Substitutions in a nanobody directed against the toxin CcdB

The target is the toxin CcdB from Rhodobacterales: MQKFDVFKIGADLYLVVQAQHLLDLNTVVLVPILPSDALPPLRPLTIDIQIEGDPYRIRAHMPLTVDAQLLRHLKPVHQLSPEEGQNVMDGLNTILWGL

The starting nanobody, numbered sequentially along its chain like the target, is: QVQLQESGGGLVQAGGSLRLSCAVSGSGFIIKGRDWYRQAPGKQRELVASLSSGGRTVYADSVKGRFTITRDNAKNTVYLQMNSLKPEDTAVYYCHALITYRDDPNYLRQYWGQGTQVTVSS

Structure prediction before any mutation:
């Protein structure tokens, strides 16, 4: 499991945003990913990406926590580029710090 | 505190049908998603069907067109209608739920049922 891995949990997608050196903890912080047509954008708090050519929207302002064991039996379905990852962190930092 | 109770498994002839049920009991929870998984002997557990809180469905390719996941929100129950059953569908079927509690809404939790055997004879 790596930072910016995308996991499918049931019908839904989630992005790992927890720091890489903290991924051995028992909990993992995620943000949800929805199809781009499911919700309107709220920039800079939402980030648009493509997964296998299909458009998705990351809701960086909606962090949630899961038990790490939920993810340890799953394979990631995608990983963000470094630029996409930075955009997500900027969105999350905007909600946390008001930057 | 949340518990999942499966029912409806059994022995059926190939080409037949079964309807599995999974009831979620407890208090103070919000269901975020419900799924059906199955595990055949010697194989890994696999997703069969998924239903999000928003009503989106996902099916494994091997069951598309034959299986249908539905819900009854008044009973907190999800169903798996299995039609045109094949011997390859023989497995233990597990109900799985994703849940938050109203007093801890940012912590997504998972719960599993104990499983129900489905056996399809040729």
């Amino acid at each position: 499991m790596q930072k910016f891995d995308v996991f499918k949990i049931g019908a839904d997608l989630y992005l790992v945003v927890q720091a890489q050196h903290l991924l051995d903890l028992n909990t993992v912080v995620l943000v949800p990913i929805l199809p781009s047509d499911a919700l309107p954008p709220l920039r800079p708090l939402t980030i648009d990406i493509q997964i296998e050519g299909d458009p998705y929207r990351i809701r960086a302002h909606m962090p949630l926590t899961v038990d790490a064991q939920l993810l340890r039996h799953l394979k990631p379905v995608h990983q963000l580029s470094p630029e996409e990852g930075q955009n997500v962190m900027d969105g999350l930092n905007t909600i946390l710090w008001g930057l | 505190q949340v518990q999942l109770q499966e029912s409806g498994g059994g022995l059926v002839q190939a080409g037949g049908s079964l309807r599995l049920s999974c009831a979620v009991s407890g208090s103070g929870f919000i269901i975020k998603g419900r799924d059906w998984y199955r595990q055949a002997p010697g194989k890994q557990r696999e997703l069969v069907a998924s239903l999000s809180s928003g009503g989106r469905t996902v099916y494994a390719d091997s069951v598309k067109g034959r299986f249908t996941i539905t819900r009854d929100n008044a009973k907190n129950t999800v169903y798996l209608q299995m039609n045109s059953l094949k011997p390859e569908d023989t497995a233990v079927y597990y109900c799985h739920a994703l849940i938050t509690y109203r007093d801890d809404p940012n912590y997504l939790r998972q719960y599993w049922g104990q499983g129900t055997q489905v056996t399809v004879s040729s």

All structures and binding effects described here are predicted by computation, and none has been measured.

The first candidate changes leucine 98 to phenylalanine in CDR3, which is predicted to be harmful. Leu98 rests against the target's Ile9, whereas the variant cannot be placed on the target with confidence. A rigid aromatic ring may fit this site poorly.

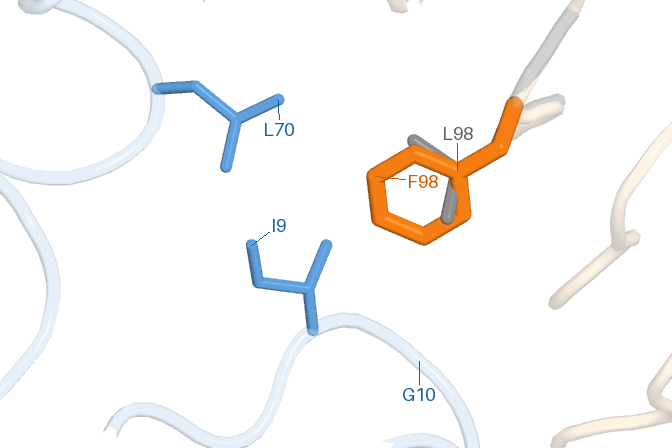
Leucine 98 to phenylalanine, overlaid on the parent pose near target Ile9, Gly10 and Leu70, with the old side chain gray, the new one orange and target residues blue. Only one of the repeated predictions is pictured each time, with dashes for its possible hydrogen bonds; the text follows the consensus of the predictions, so the two can differ.

Changing aspartate 35 to phenylalanine in CDR1 together with serine 52 to lysine in CDR2 is predicted to impair binding. Asp35 only grazes target Gly10 and Ala11, and Ser52 grazes Ala11 and Asp12. No reliable complex emerges. The larger side chains may crowd this target loop, but neither can be blamed individually.

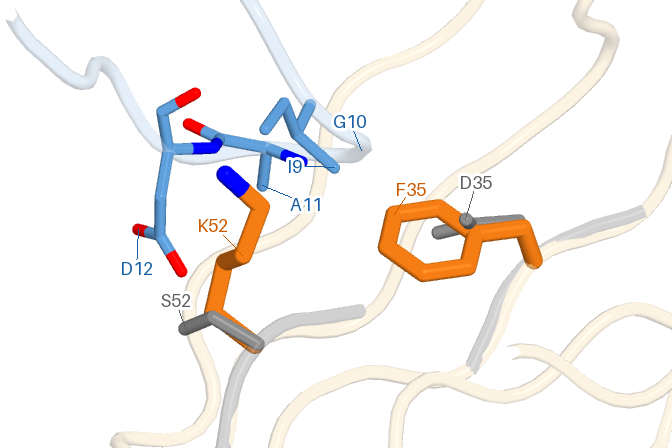
Aspartate 35 to phenylalanine and serine 52 to lysine, overlaid on the parent pose beside target Gly10, Ala11 and Asp12.

The substitution of tyrosine 107 to leucine in CDR3 is computed to be unfavorable. Tyr107 lies against target Thr27, Thr65 and Val66, and the variant's placement is uncertain. Leucine probably cannot cover this stretch of strand as the broad ring does.

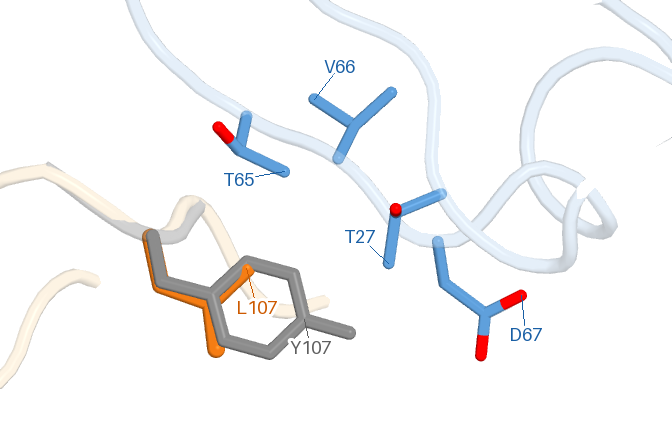
Tyrosine 107 to leucine, with target Thr27, Thr65, Val66 and Asp67.

With serine 52 to glycine alone, predicted binding is improved. Both residues make only glancing contact with target Ala11 and Asp12. Elsewhere, the nanobody's Tyr107 gains contact with target Asp67, while its Arg56 loses a salt bridge to target Asp12. These changes do not clearly explain the gain, though glycine may let CDR2 settle differently. This candidate becomes the parent sequence.

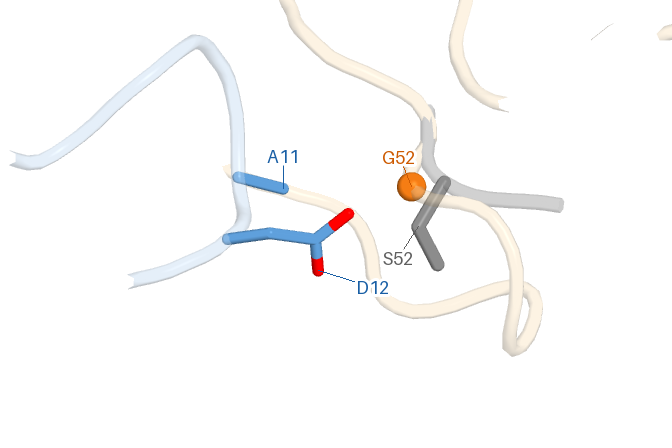
Serine 52 to glycine, beside target Ala11 and Asp12.

Changing serine 50 to lysine in CDR2 is predicted to be strongly deleterious. Ser50 fits against target Gly10 and Ala11 and hydrogen bonds to the Ala11 backbone. The lysine variant has no dependable binding arrangement, suggesting that this close approach leaves no room for a long, charged side chain.

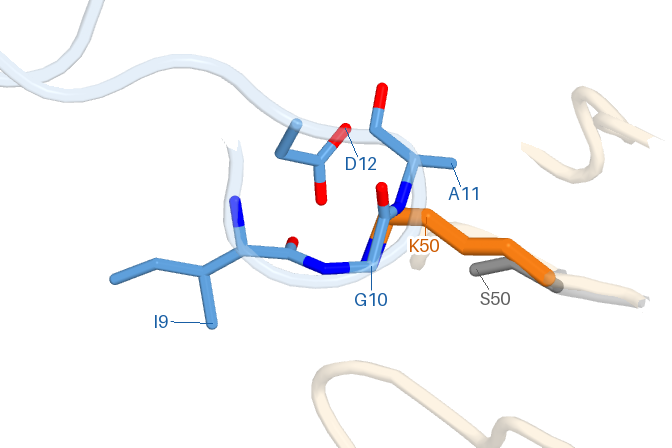
Serine 50 to lysine, overlaid on the parent pose at target Ile9, Gly10, Ala11 and Asp12.

The substitution of leucine 98 to arginine is predicted to be beneficial. Arginine preserves the contact with target Ile9 and hydrogen bonds to its backbone, lies against Asp12 and forms a salt bridge with it, and hydrogen bonds to Tyr14. The nanobody's Ser53 also gains hydrogen bonding to Asp12. Arginine seems to suit a site of mixed character, with its aliphatic stem serving the isoleucine and its charged tip the polar groups. Arg98 joins Gly52 in the parent sequence.

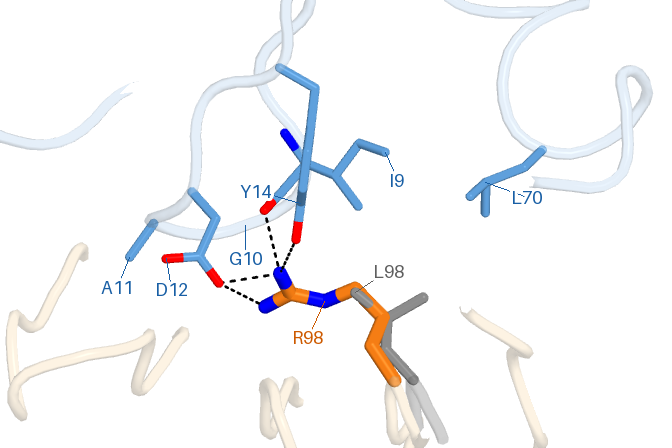
Leucine 98 to arginine, among target Ile9, Asp12, Tyr14 and Leu70.

Predicted binding is reduced when leucine 108 is changed to isoleucine in CDR3. The backbone hydrogen bond to target Thr65 and the contact with Val66 survive, but the contact with Tyr14 does not. The nanobody's Arg98 also loses its hydrogen bond to Tyr14 and its close packing with Asp12. Isoleucine branches nearer the backbone, which may limit its reach across this hydrophobic patch.

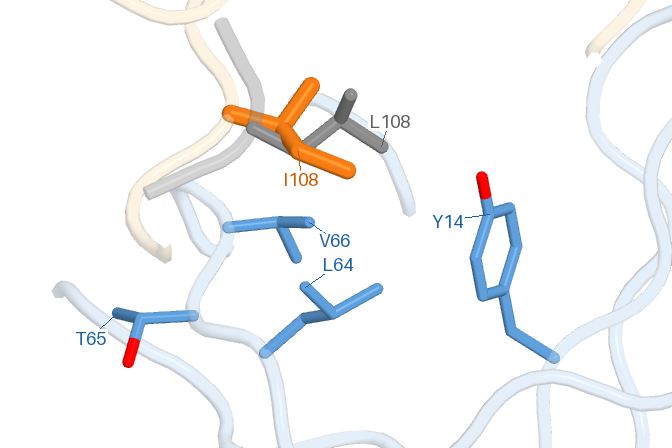
Leucine 108 to isoleucine, with target Tyr14, Leu64, Thr65 and Val66.

A candidate combining arginine 98 to lysine with tyrosine 107 to arginine is computed to be highly unfavorable. Lys98 retains the interactions with target Ile9 and Asp12 but not the hydrogen bond to Tyr14. Arg107 still touches target Thr65, but replaces the tyrosine's packing and hydrogen bond at Asp67 with a salt bridge. The nanobody's Ser53 also loses a hydrogen bond to Asp12. The two substitutions cannot be separated, but complementary charges alone appear insufficient.

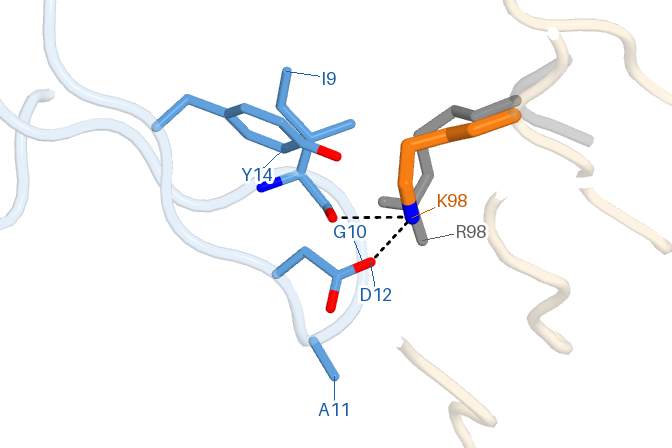
Arginine 98 to lysine, near target Ile9, Asp12 and Tyr14.

Pairing valine 58 to tyrosine in CDR2 with glutamine 110 to leucine in CDR3 is predicted to be roughly neutral. Tyr58 touches target Ala11 as valine does, and Leu110 adds Ile9 to the existing contact with target Leu70. Meanwhile the nanobody's Arg98 loses its hydrogen bond to Tyr14. Small gains and losses may cancel, and the parent sequence is retained.

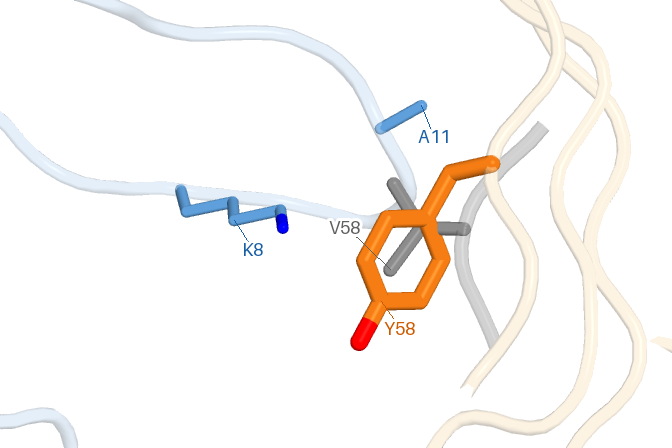
Valine 58 to tyrosine, beside target Lys8 and Ala11.

Changing valine 58 to aspartate along with leucine 108 to methionine is predicted to be helpful. Asp58 stays against target Ala11 and adds a salt bridge to Lys8. Met108 keeps the leucine's contacts with target Tyr14, Thr65 and Val66, and its flexible, unbranched side chain also reaches Leu64. Either substitution could account for the gain. The hydrogen bond from the nanobody's Arg98 to Tyr14 is lost again, so it appears dispensable. Both substitutions enter the parent sequence.

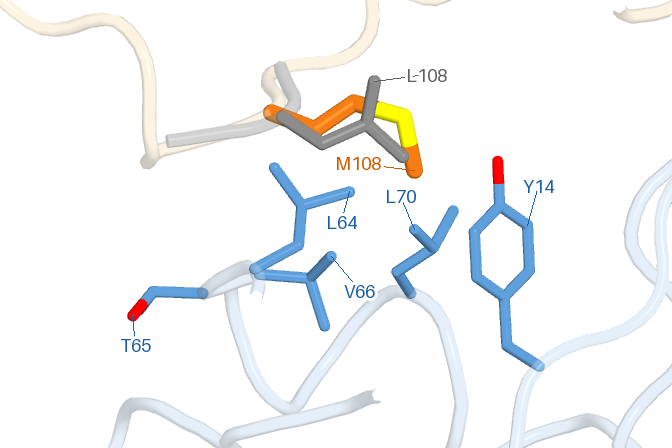
Leucine 108 to methionine, with target Tyr14, Leu64, Thr65, Val66 and Leu70.

With arginine 56 to leucine in CDR2, predicted binding is essentially unchanged. In this parent sequence, Arg56 rests against target Pro35 and forms a salt bridge with Asp37. Leucine keeps only the proline contact, which implies that the salt bridge contributes little. Arginine stays.

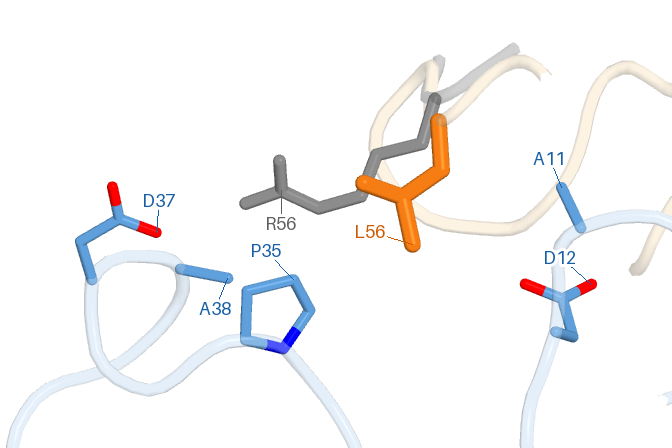
Arginine 56 to leucine, near target Pro35, Asp37 and Ala38.

The substitution of threonine 100 to valine in CDR3 is predicted to be harmless but brings no clear gain. These similarly shaped residues both just brush target Leu64, so exchanging a hydroxyl for a methyl group probably matters little. It is not carried forward.

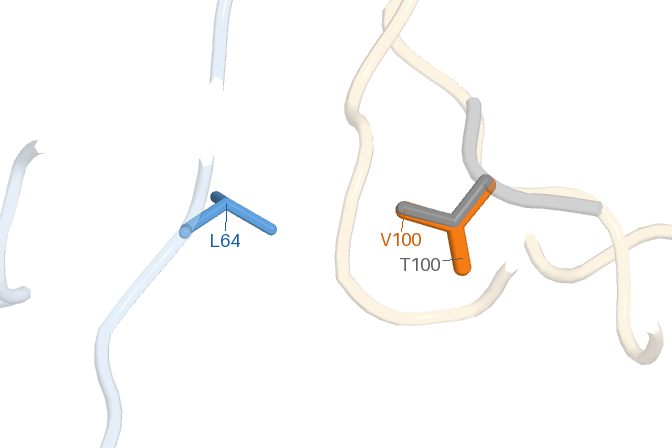
Threonine 100 to valine, beside target Leu64.

Reverting glycine 52 to serine and arginine 98 to leucine together is predicted to impair binding. Ser52 remains marginal to the interface, and Leu98 touches target Ile9 without the backbone hydrogen bond or the salt bridge to Asp12. The nanobody's Arg56 regains its bridge to Asp12, but its Leu47 loses contact with target Gly10, its Asp58 loses contact with Ala11, and its Ser50 no longer hydrogen bonds to Ala11. The looser hold on this loop agrees with the earlier predicted benefit of each forward substitution.

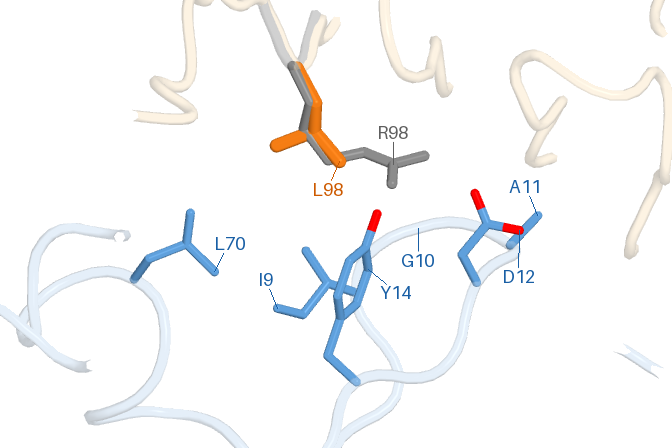
Arginine 98 to leucine, among target Ile9, Asp12, Tyr14 and Leu70.

Changing arginine 98 to methionine on its own is predicted to be deleterious. Methionine contacts target Ile9 and Leu70 but forms neither the hydrogen bond to the Ile9 backbone nor the salt bridge to Asp12. A long, flexible side chain thus seems inadequate without arginine's polar tip.

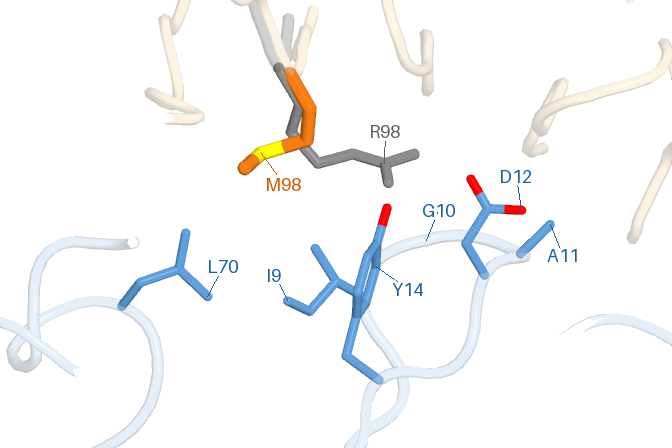
Arginine 98 to methionine, among target Ile9, Asp12, Tyr14 and Leu70.

Predicted binding is sharply reduced by aspartate 35 to leucine. Either residue only skims target Gly10, but neighboring contacts shift. The nanobody's Leu47, Ser50 and Arg98 lose, respectively, contact with target Gly10, contact with Ala11 and the hydrogen bond to the Ile9 backbone. New hydrogen bonds from its Arg98 to Tyr14 and from its Asn106 to the backbone of target Pro63 do not compensate. Asp35 may help organize the surrounding side chains, which would also fit the poor result for the candidate containing Phe35.

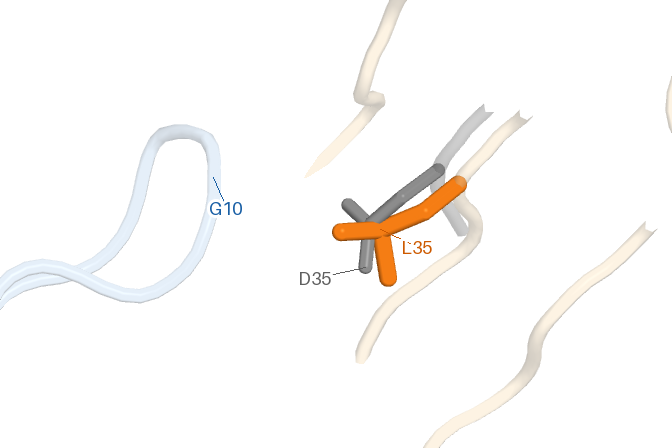
Aspartate 35 to leucine, beside target Gly10.

The combination of serine 50 to arginine and tyrosine 107 to glutamate is predicted to be very harmful. Ser50 holds target Gly10 and Ala11, while Tyr107 covers Thr65, Val66 and Asp67 and hydrogen bonds to the last of these. The variant cannot be positioned reliably. Arginine may crowd the loop as lysine seems to, and glutamate may be repelled by Asp67, but their shares are unknown.

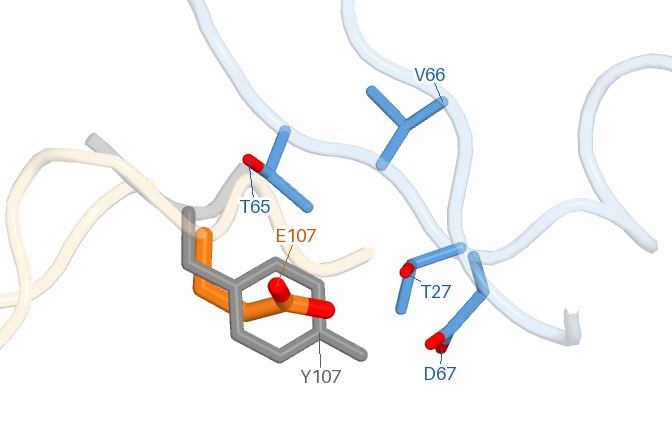
Tyrosine 107 to glutamate, overlaid on the parent pose near target Thr27, Thr65, Val66 and Asp67.

The best design carries serine 52 to glycine, valine 58 to aspartate, leucine 98 to arginine and leucine 108 to methionine. Its predicted binding is much improved over the starting nanobody, although the modelled interface is only moderately confident.

Its sequence is: QVQLQESGGGLVQAGGSLRLSCAVSGSGFIIKGRDWYRQAPGKQRELVASLGSGGRTDYADSVKGRFTITRDNAKNTVYLQMNSLKPEDTAVYYCHARITYRDDPNYMRQYWGQGTQVTVSS

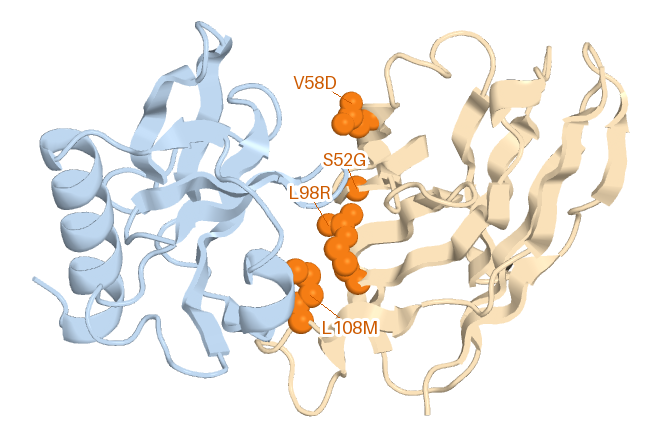
The final complex, with the target pale blue, the nanobody pale orange and side chains that differ from the start as orange spheres.

The predictions favor a binder that holds two parts of CcdB. At the target loop around Ile9 to Asp12, they favor arginine at nanobody position 98, reaching both the Ile9 backbone and Asp12, with a small serine at 50, glycine at 52 and aspartate retained at 35. Along the target strand from Leu64 to Asp67, they favor backbone hydrogen bonds from nanobody positions 106 and 108 to Thr65, tyrosine at 107, and a hydrophobic side chain at 108 that reaches Tyr14. Methionine there and aspartate at 58, facing target Lys8, are supported only as a pair. Nanobody positions 56, 100 and 110 appear more tolerant. The predictions argue against long, basic side chains at 50, hydrophobic ones at 35, purely nonpolar ones at 98, isoleucine at 108 and giving up the aromatic ring at 107.